Antibody Fv edits against a bacterial helix-turn-helix protein

The target was a bacterial helix-turn-helix domain-containing protein.

Target sequence: MTEHTQNTIQTKKALTVNEASEYTGIGRNNLRKLITWQKIPVIRIGNKILIRSEVLDQFLKKNEGHNLKNKYEVIAV

Starting Fv, with the heavy (VH) and light (VL) chains each numbered sequentially: VH: QVQLQQSGAELVKPGASVKLSCKASGYTITSYEMNWVRQRPEQGLEWIGWIYAKKDATQYNEKFKGKATLTTDTSSSTAYMQLSRLTSEDSAVYFCARDDPEDAIVYWGQGTLVTVSA VL: DIVMTQSPATLSVTPGDRVSLSCRASQSIYEFVHWYQQKSHESPRLLIKYASERFSGIPSRFSGSGSGSDFTLSINSVEPEDVGVYYCQNAYTEPWTFGAGTKLELK

The two are predicted to dock like this:
């Protein structure tokens, strides 16, 4: 992580599912499940999904100690 | 350990209503969505809806709105489905079924046969 | 509603055969498909979650593959006890919809 460190990640406002996976460490398929379960709000542009980095930060903070593979444990943001 | 025990077969007249029961054991009935699924003779599976008693929430397949009403009695750990204005097209086996944490339907009751006959 | 189209409707096999059952969704559902087996006079039994994840206790001869809109359930060596109807289910958006099923029978 030499060229695009903390500042690049912190300033990017909207992420694709792939980018959100890299940003959070959550697998792409698990992120798609979380979106399908309406736990993470998204912006839709046709079939394209974008997730605001601020939303992902709030989601991770709110879900500390919760199993993100369990739809009944995950707290929506 | 999770078991869903459904009520016995029903023989009813056209125009009547029936209330099917599904008694849950091995878990807390309010903690998971309870799904209901219809299977007509020689036909596949049709999702009717779910009830999530913890949030007093239901979701229905549009096809069954007005036909099915889902409720739960937490004190008896029993889910119910009322089917109204029955016709011969409603003759089927009806399953209650609970999902797992990843939204797959894992635990199925044994089914209740409903026969609508004049 | 997402339409799930299964083919063939019936598949007649001999024990030991490798078989593949097809399921096609009317739109992309990524890997959001579940597979069920229903034996005669029984409730459905979950086999595969999310296209390829074999459910606990399911024999290894069952496997799933595919993504997007085309999915396959494979049985690499059919056993007599595998007779039944196999359903795929849209797990992407409600309403949860099922295919019409593939009936697996012995010759």
């Amino acid at each position: 992580m030499t060229e695009h460190t903390q500042n690049t990640i912190q300033t990017k406002k909207a992420l694709t599912v792939n980018e959100a996976s890299e940003y959070t460490g959550i697998g792409r398929n698990n992120l798609r499940k979380l979106i399908t379960w309406q736990k993470i709000p998204v912006i839709r542009i046709g079939n394209k999904i974008l997730i605001r980095s601020e939303v992902l930060d709030q989601f991770l903070k709110k879900n500390e100690g919760h199993n993100l593979k369990n739809k009944y444990e995950v707290i929506a943001v | 350990q999770v078991q869903l025990q459904q009520s016995g077969a029903e023989l009813v007249k056209p125009g009547a209503s029936v209330k099917l029961s599904c008694k849950a054991s091995g878990y807390t009935i309010t903690s998971y969505e309870m799904n209901w699924v219809r299977q007509r003779p020689e036909q596949g599976l049709e999702w009717i809806g779910w009830i999530y008693a913890k949030k007093d929430a239901t979701q229905y397949n549009e096809k069954f709105k007005g036909k099915a009403t889902l409720t739960t009695d937490t004190s008896s750990s029993t889910a119910y489905m009322q089917l109204s204005r029955l016709t011969s097209e409603d003759s089927a086996v009806y399953f209650c079924a609970r999902d797992d944490p990843e939204d797959a339907i894992v635990y199925w009751g044994q089914g209740t046969l409903v026969t609508v006959s004049a | 509603d997402i339409v799930m189209t299964q083919s063939p409707a019936t598949l007649s096999v001999t024990p030991g055969d490798r078989v593949s059952l097809s399921c096609r969704a009317s739109q992309s559902i990524y890997e959001f498909v579940h597979w069920y087996q229903q034996k005669s006079h029984e409730s459905p039994r979950l086999l595969i979650k999310y296209a390829s994840e074999r459910f606990s206790g399911i024999p290894s001869r069952f496997s799933g593959s595919g993504s997007g809109s085309d999915f396959t359930l494979s049985i690499n060596s059919v056993e007599p006890e595998d007779v039944g109807v196999y359903y795929c289910q849209n797990a992407y958006t409600e309403p949860w919809t099922f295919g019409a099923g593939t009936k697996l029978e012995l010759k």

All structures and effects on binding were computed, and none was measured.

The first step, VH Glu102 to Tyr, was predicted to be neutral for binding. In CDR-H3, the glutamate had formed a salt bridge with target Lys33, whereas the tyrosine lay against target Lys69. Neighboring VH Asp103 picked up a salt bridge to Lys33 and a hydrogen bond to target Trp37, which may have offset the loss. The starting design remained the current lead.

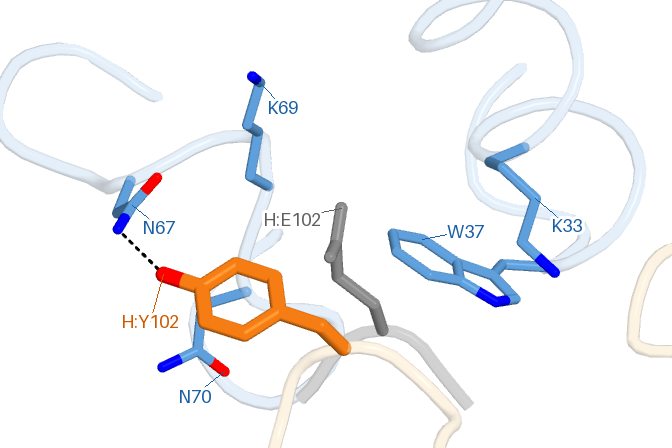
VH Glu102 to Tyr near target Lys33, Trp37 and Lys69, with the old side chain in gray, the new one in orange and target residues in blue. The close-ups each come from a single predicted structure, whose polar contacts are dashed; the text counts only contacts that most of the models share.

For VH Glu33 to Phe, the prediction was poorer binding. This CDR-H1 position kept its backbone hydrogen bond and packing with target Tyr72, but lost its salt bridge to target Lys71, and VH Asp99 no longer packed against Tyr72. An uncharged ring was apparently a poor substitute for a carboxylate beside the lysine. The edit was discarded.

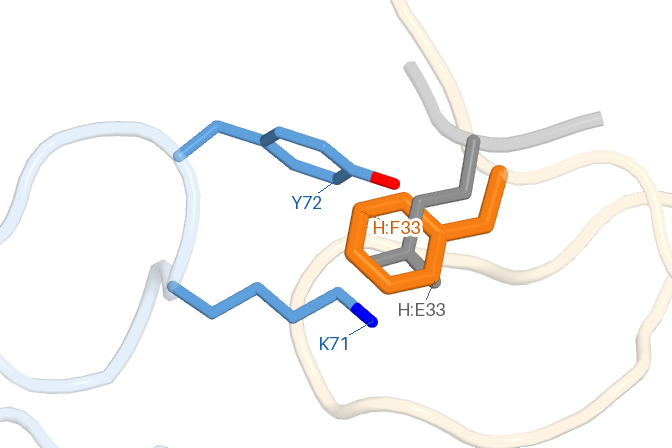
VH Glu33 to Phe beside target Lys71 and Tyr72.

The next step combined VH Asp99 to Trp with VL Ala91 to Asn, and a large impairment of modelled binding followed. Asp99 in CDR-H3 had formed a salt bridge with target Lys71 while hydrogen bonding to and packing against target Tyr72. Ala91 in CDR-L3 had only grazed target Thr36. The variant could not be placed reliably on the target, so its contacts were unknown. Replacing a well-connected acid with a bulky indole was a plausible cause, but the edits were not separated, and neither was kept.

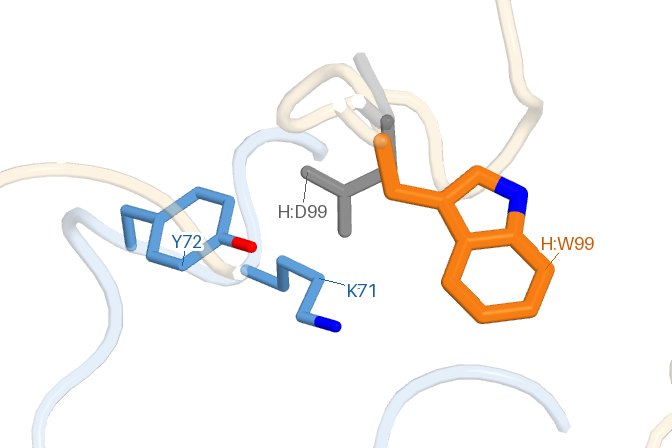
VH Asp99 to Trp near target Lys71 and Tyr72, with the variant overlaid on the earlier design's pose.

With VL Phe32 changed to Leu, the Fv was predicted to bind more tightly. The CDR-L1 phenylalanine had packed against the helical target residues Arg32 and Lys33. Leucine made only light contact with these and with target Thr36, and VL Glu31 lost its hydrogen bond to target Asn29. The contacts did not explain the gain, although a smaller hydrophobic side chain may have fitted the helix more easily. This variant became the current lead.

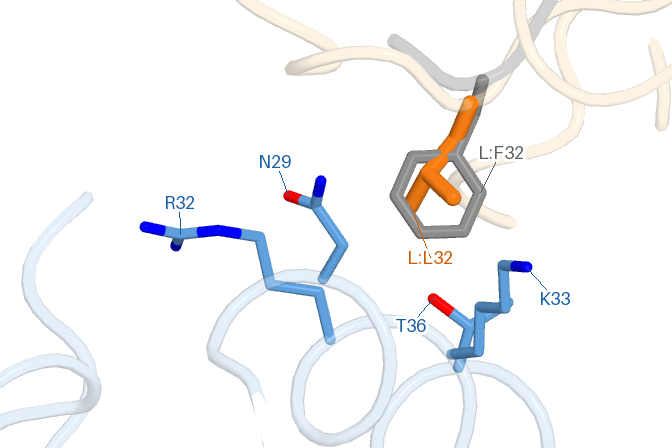
VL Phe32 to Leu near target Arg32, Lys33 and Thr36.

VH Glu33 to Phe, repeated on the new lead, seemed to hurt computed binding. The ring packed against target Tyr72 and the backbone hydrogen bond survived, but the salt bridge to target Lys71 was again lost. The same result in both backgrounds supported a role for the negative charge, and Glu33 was retained.

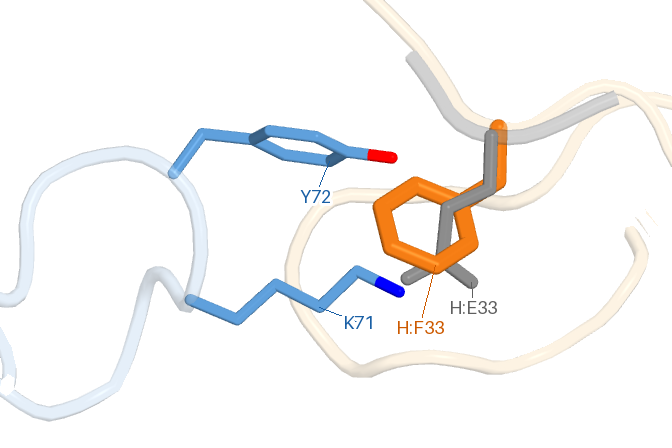
VH Glu33 to Phe next to target Lys71 and Tyr72.

The predicted effect of VH Glu102 to Ser was neutral. Serine gave up the salt bridge to target Lys33 and merely brushed target Trp37 and Lys69, while VH Asp103 gained a hydrogen bond to Trp37. Since both a small polar residue and a large aromatic one were tolerated, this salt bridge appeared dispensable. The current lead was unchanged.

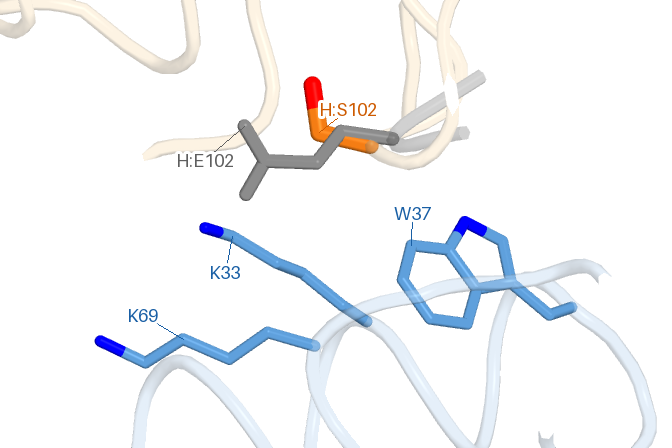
VH Glu102 to Ser near target Lys33, Trp37 and Lys69.

VL Leu32 to Arg was unfavorable for predicted binding. In place of leucine's light contacts, arginine packed against target Lys33 and hydrogen bonded to target Thr36, but a salt bridge between VL Glu53 and Lys33 disappeared. A positive charge beside target Arg32 and Lys33 probably cost more than the new contacts returned. Leucine stayed.

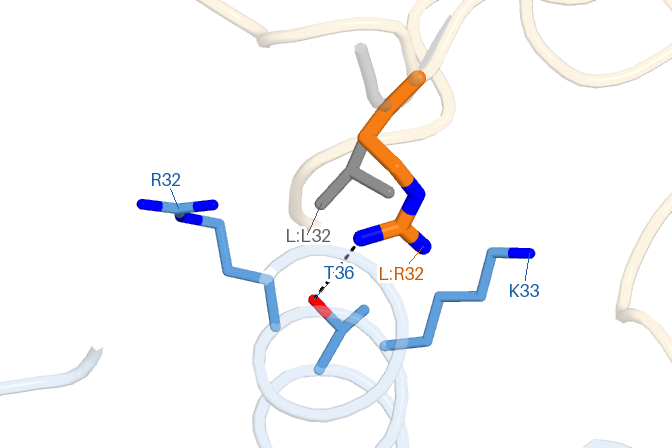
VL Leu32 to Arg beside target Arg32, Lys33 and Thr36.

The computed result of VH Tyr52 to Lys was poorer binding. Both side chains at this CDR-H2 position packed against target Tyr72, so the contacts offered no clear explanation. Lysine may have been unwelcome because it brought a positive charge toward a loop that also carried target Lys71. The edit was not adopted.

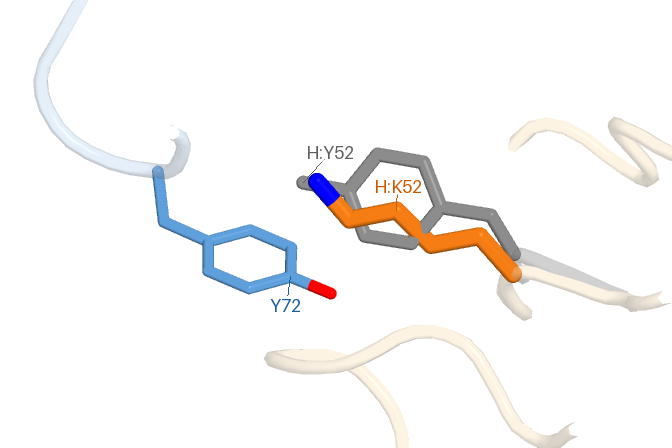
VH Tyr52 to Lys beside target Tyr72.

Changing VL Tyr30 to Ser impaired modelled binding. The CDR-L1 tyrosine had packed against target Arg32, whereas serine hydrogen bonded to target Asn29. VL Glu31 and VH Asp103 also gained hydrogen bonds, to target Asn29 and Trp37 respectively, while VL Glu53 lost its salt bridge to target Lys33. Aromatic rings pair well with arginine, and the added polar contacts apparently did not make up for the losses. Tyr30 was retained.

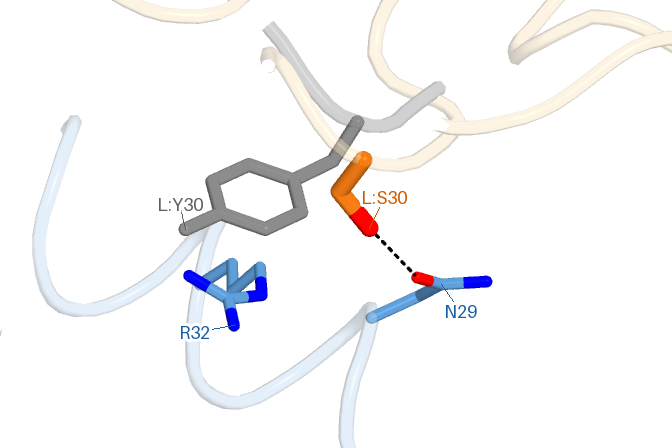
VL Tyr30 to Ser near target Asn29 and Arg32.

With VL Tyr50 changed to Trp, the Fv was expected to bind more loosely. Either ring at this CDR-L2 position packed against target Lys33, but with tryptophan present that lysine lost its salt bridges to VH Glu102 and VL Glu53. The larger ring may have disturbed the acidic surroundings of Lys33, and a new hydrogen bond from VH Asp103 to target Trp37 did not compensate. The current lead stood.

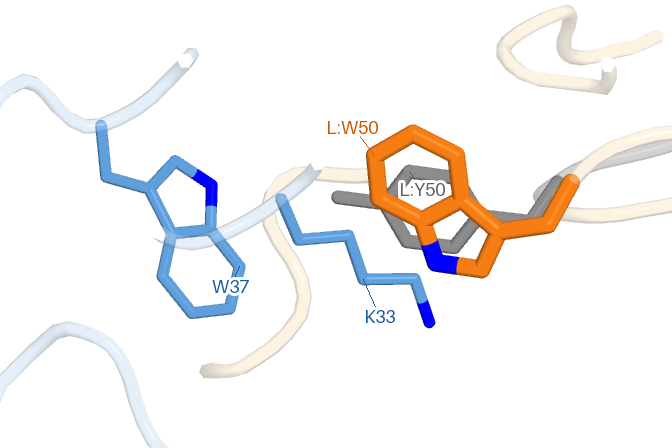
VL Tyr50 to Trp beside target Lys33 and Trp37.

VH Glu102 to Met, together with VL Glu31 to Gln, appeared to hurt predicted binding. Methionine traded the salt bridge with target Lys33 for packing against target Lys69, and glutamine packed against target Asn29 as glutamate had. The VL Glu53 salt bridge to Lys33 was also lost. Removing both acids may have weakened attraction to the basic helix, given that other replacements of Glu102 alone had been tolerated. Neither edit could be blamed individually, and both were dropped.

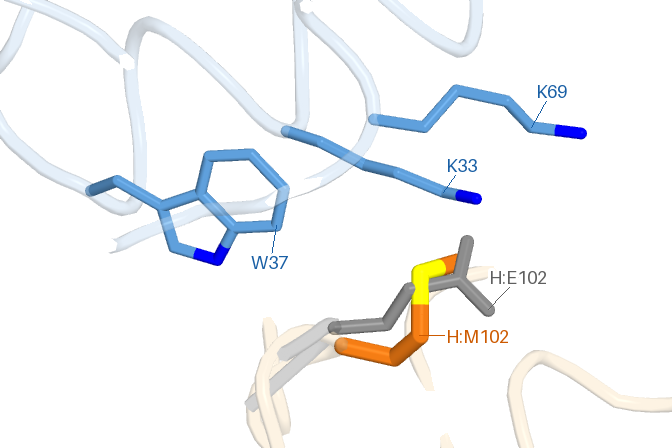
VH Glu102 to Met near target Lys33, Trp37 and Lys69.

The effect of VL Glu94 to Tyr on predicted binding was positive. The CDR-L3 glutamate had no consistent contact with the target, whereas tyrosine reached just far enough to touch target Thr36 and Gln38. VL Glu31 stopped packing against target Asn29. The ring may have helped by covering an uncharged patch where the acid had found no partner. This variant became the current lead.

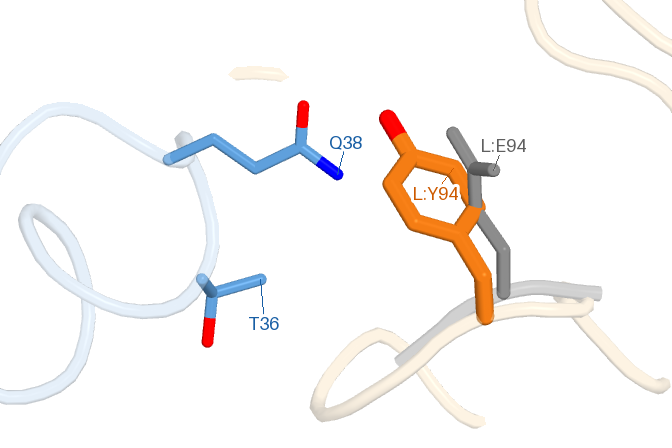
VL Glu94 to Tyr near target Thr36 and Gln38.

VL Tyr92 to Arg was predicted to be unfavorable for binding. The backbone hydrogen bond from this CDR-L3 position to target Thr36 persisted, but the new positive charge sat close to Arg44 on a target strand. Repulsion probably outweighed a salt bridge gained between VL Glu31 and target Arg32. Tyrosine was kept.

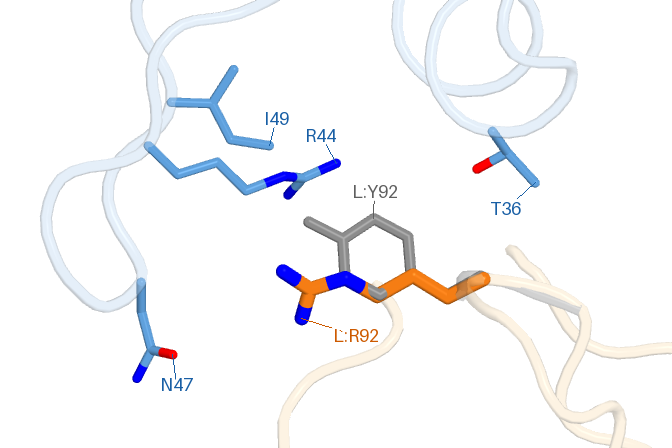
VL Tyr92 to Arg near target Thr36, Arg44, Asn47 and Ile49.

For VH Asp103 to Gly combined with VL Thr93 to Gln, the prediction was improved binding. The CDR-H3 aspartate had packed against target Trp37 and Lys71 and formed a salt bridge with the latter, whereas glycine scarcely reached either. In CDR-L3, glutamine lightly touched target Arg44, where threonine had made no stable contact. The VL Glu53 salt bridge to target Lys33 was lost. These changes did not account for the gain, though glycine may have eased the loop's fit while VH Glu33 and Asp99 still paired with Lys71. Both edits entered the current lead, with their separate contributions unresolved.

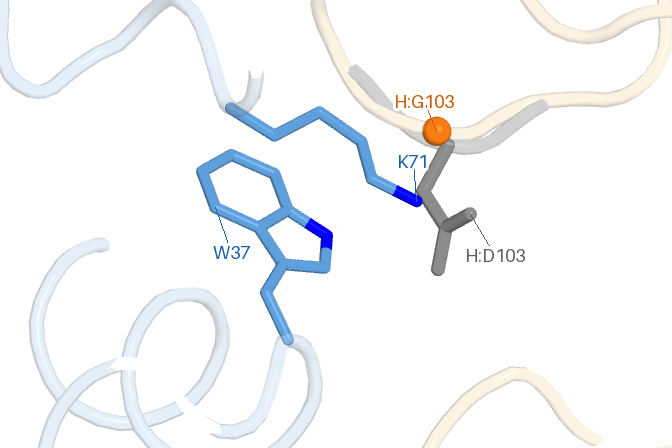
VH Asp103 to Gly beside target Trp37 and Lys71.

Changing VH Tyr52 to Asn had no net effect on modelled binding. Packing against target Tyr72 was lost, asparagine found no lasting partner, and VH Lys55 came close to the like-charged target Lys39. The aromatic contact therefore seemed dispensable, suggesting that the earlier penalty for lysine came from its charge or length. The edit was not carried forward.

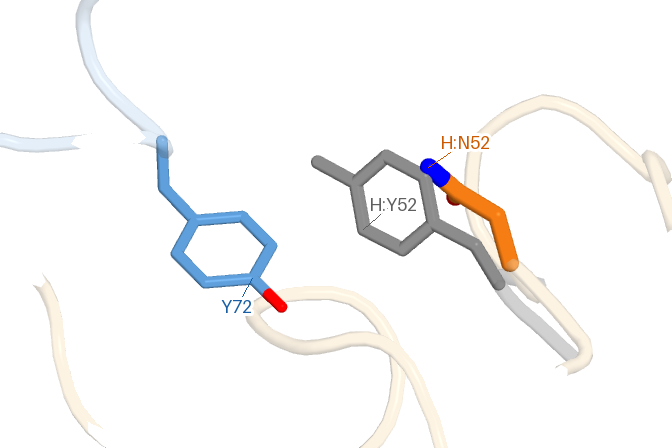
VH Tyr52 to Asn near target Tyr72.

The best design overall carried VH Asp103 to Gly, VL Phe32 to Leu, VL Thr93 to Gln and VL Glu94 to Tyr. Its predicted binding was far better than that of the starting Fv, and its interface was modelled with confidence.

Final sequence: VH: QVQLQQSGAELVKPGASVKLSCKASGYTITSYEMNWVRQRPEQGLEWIGWIYAKKDATQYNEKFKGKATLTTDTSSSTAYMQLSRLTSEDSAVYFCARDDPEGAIVYWGQGTLVTVSA VL: DIVMTQSPATLSVTPGDRVSLSCRASQSIYELVHWYQQKSHESPRLLIKYASERFSGIPSRFSGSGSGSDFTLSINSVEPEDVGVYYCQNAYQYPWTFGAGTKLELK

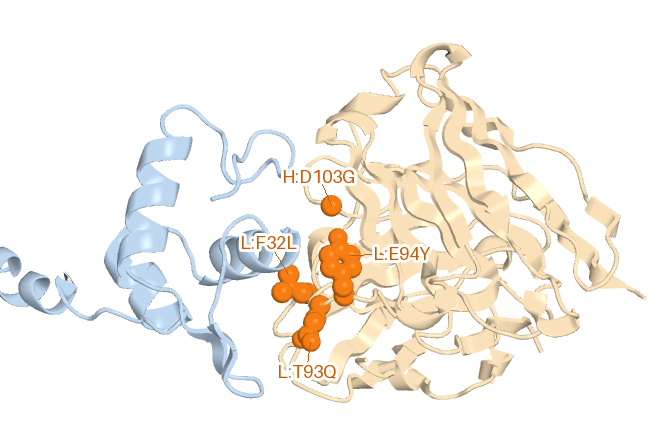
The final complex, with the target in pale blue, the Fv in pale orange and side chains that differ from the start as orange spheres.

At the target loop containing Lys71 and Tyr72, the predictions favored an acid at VH 33 and, less conclusively, at VH 99, both paired with Lys71. VH Tyr32 packed against Tyr72 and VH Pro101 made a backbone hydrogen bond with Lys71, although neither was varied. VH 52 and VH 102 tolerated some uncharged replacements, and glycine at VH 103 was favored in combination with glutamine at VL 93.

Along the target helix, the predictions favored tyrosine at VL 30 against Arg32, leucine over phenylalanine or arginine at VL 32, and tyrosine over tryptophan at VL 50 against Lys33. Near target Thr36 and Gln38, they favored tyrosine at VL 92 and VL 94, supported in the final model by VL Trp96 packing on Thr36 and VH Gln59 hydrogen bonding to Gln38. They disfavored new positive charges facing this basic surface, as at VL 32, VL 92 and VH 52, and bulky aromatic rings in place of the acid at VH 33 or, probably, VH 99.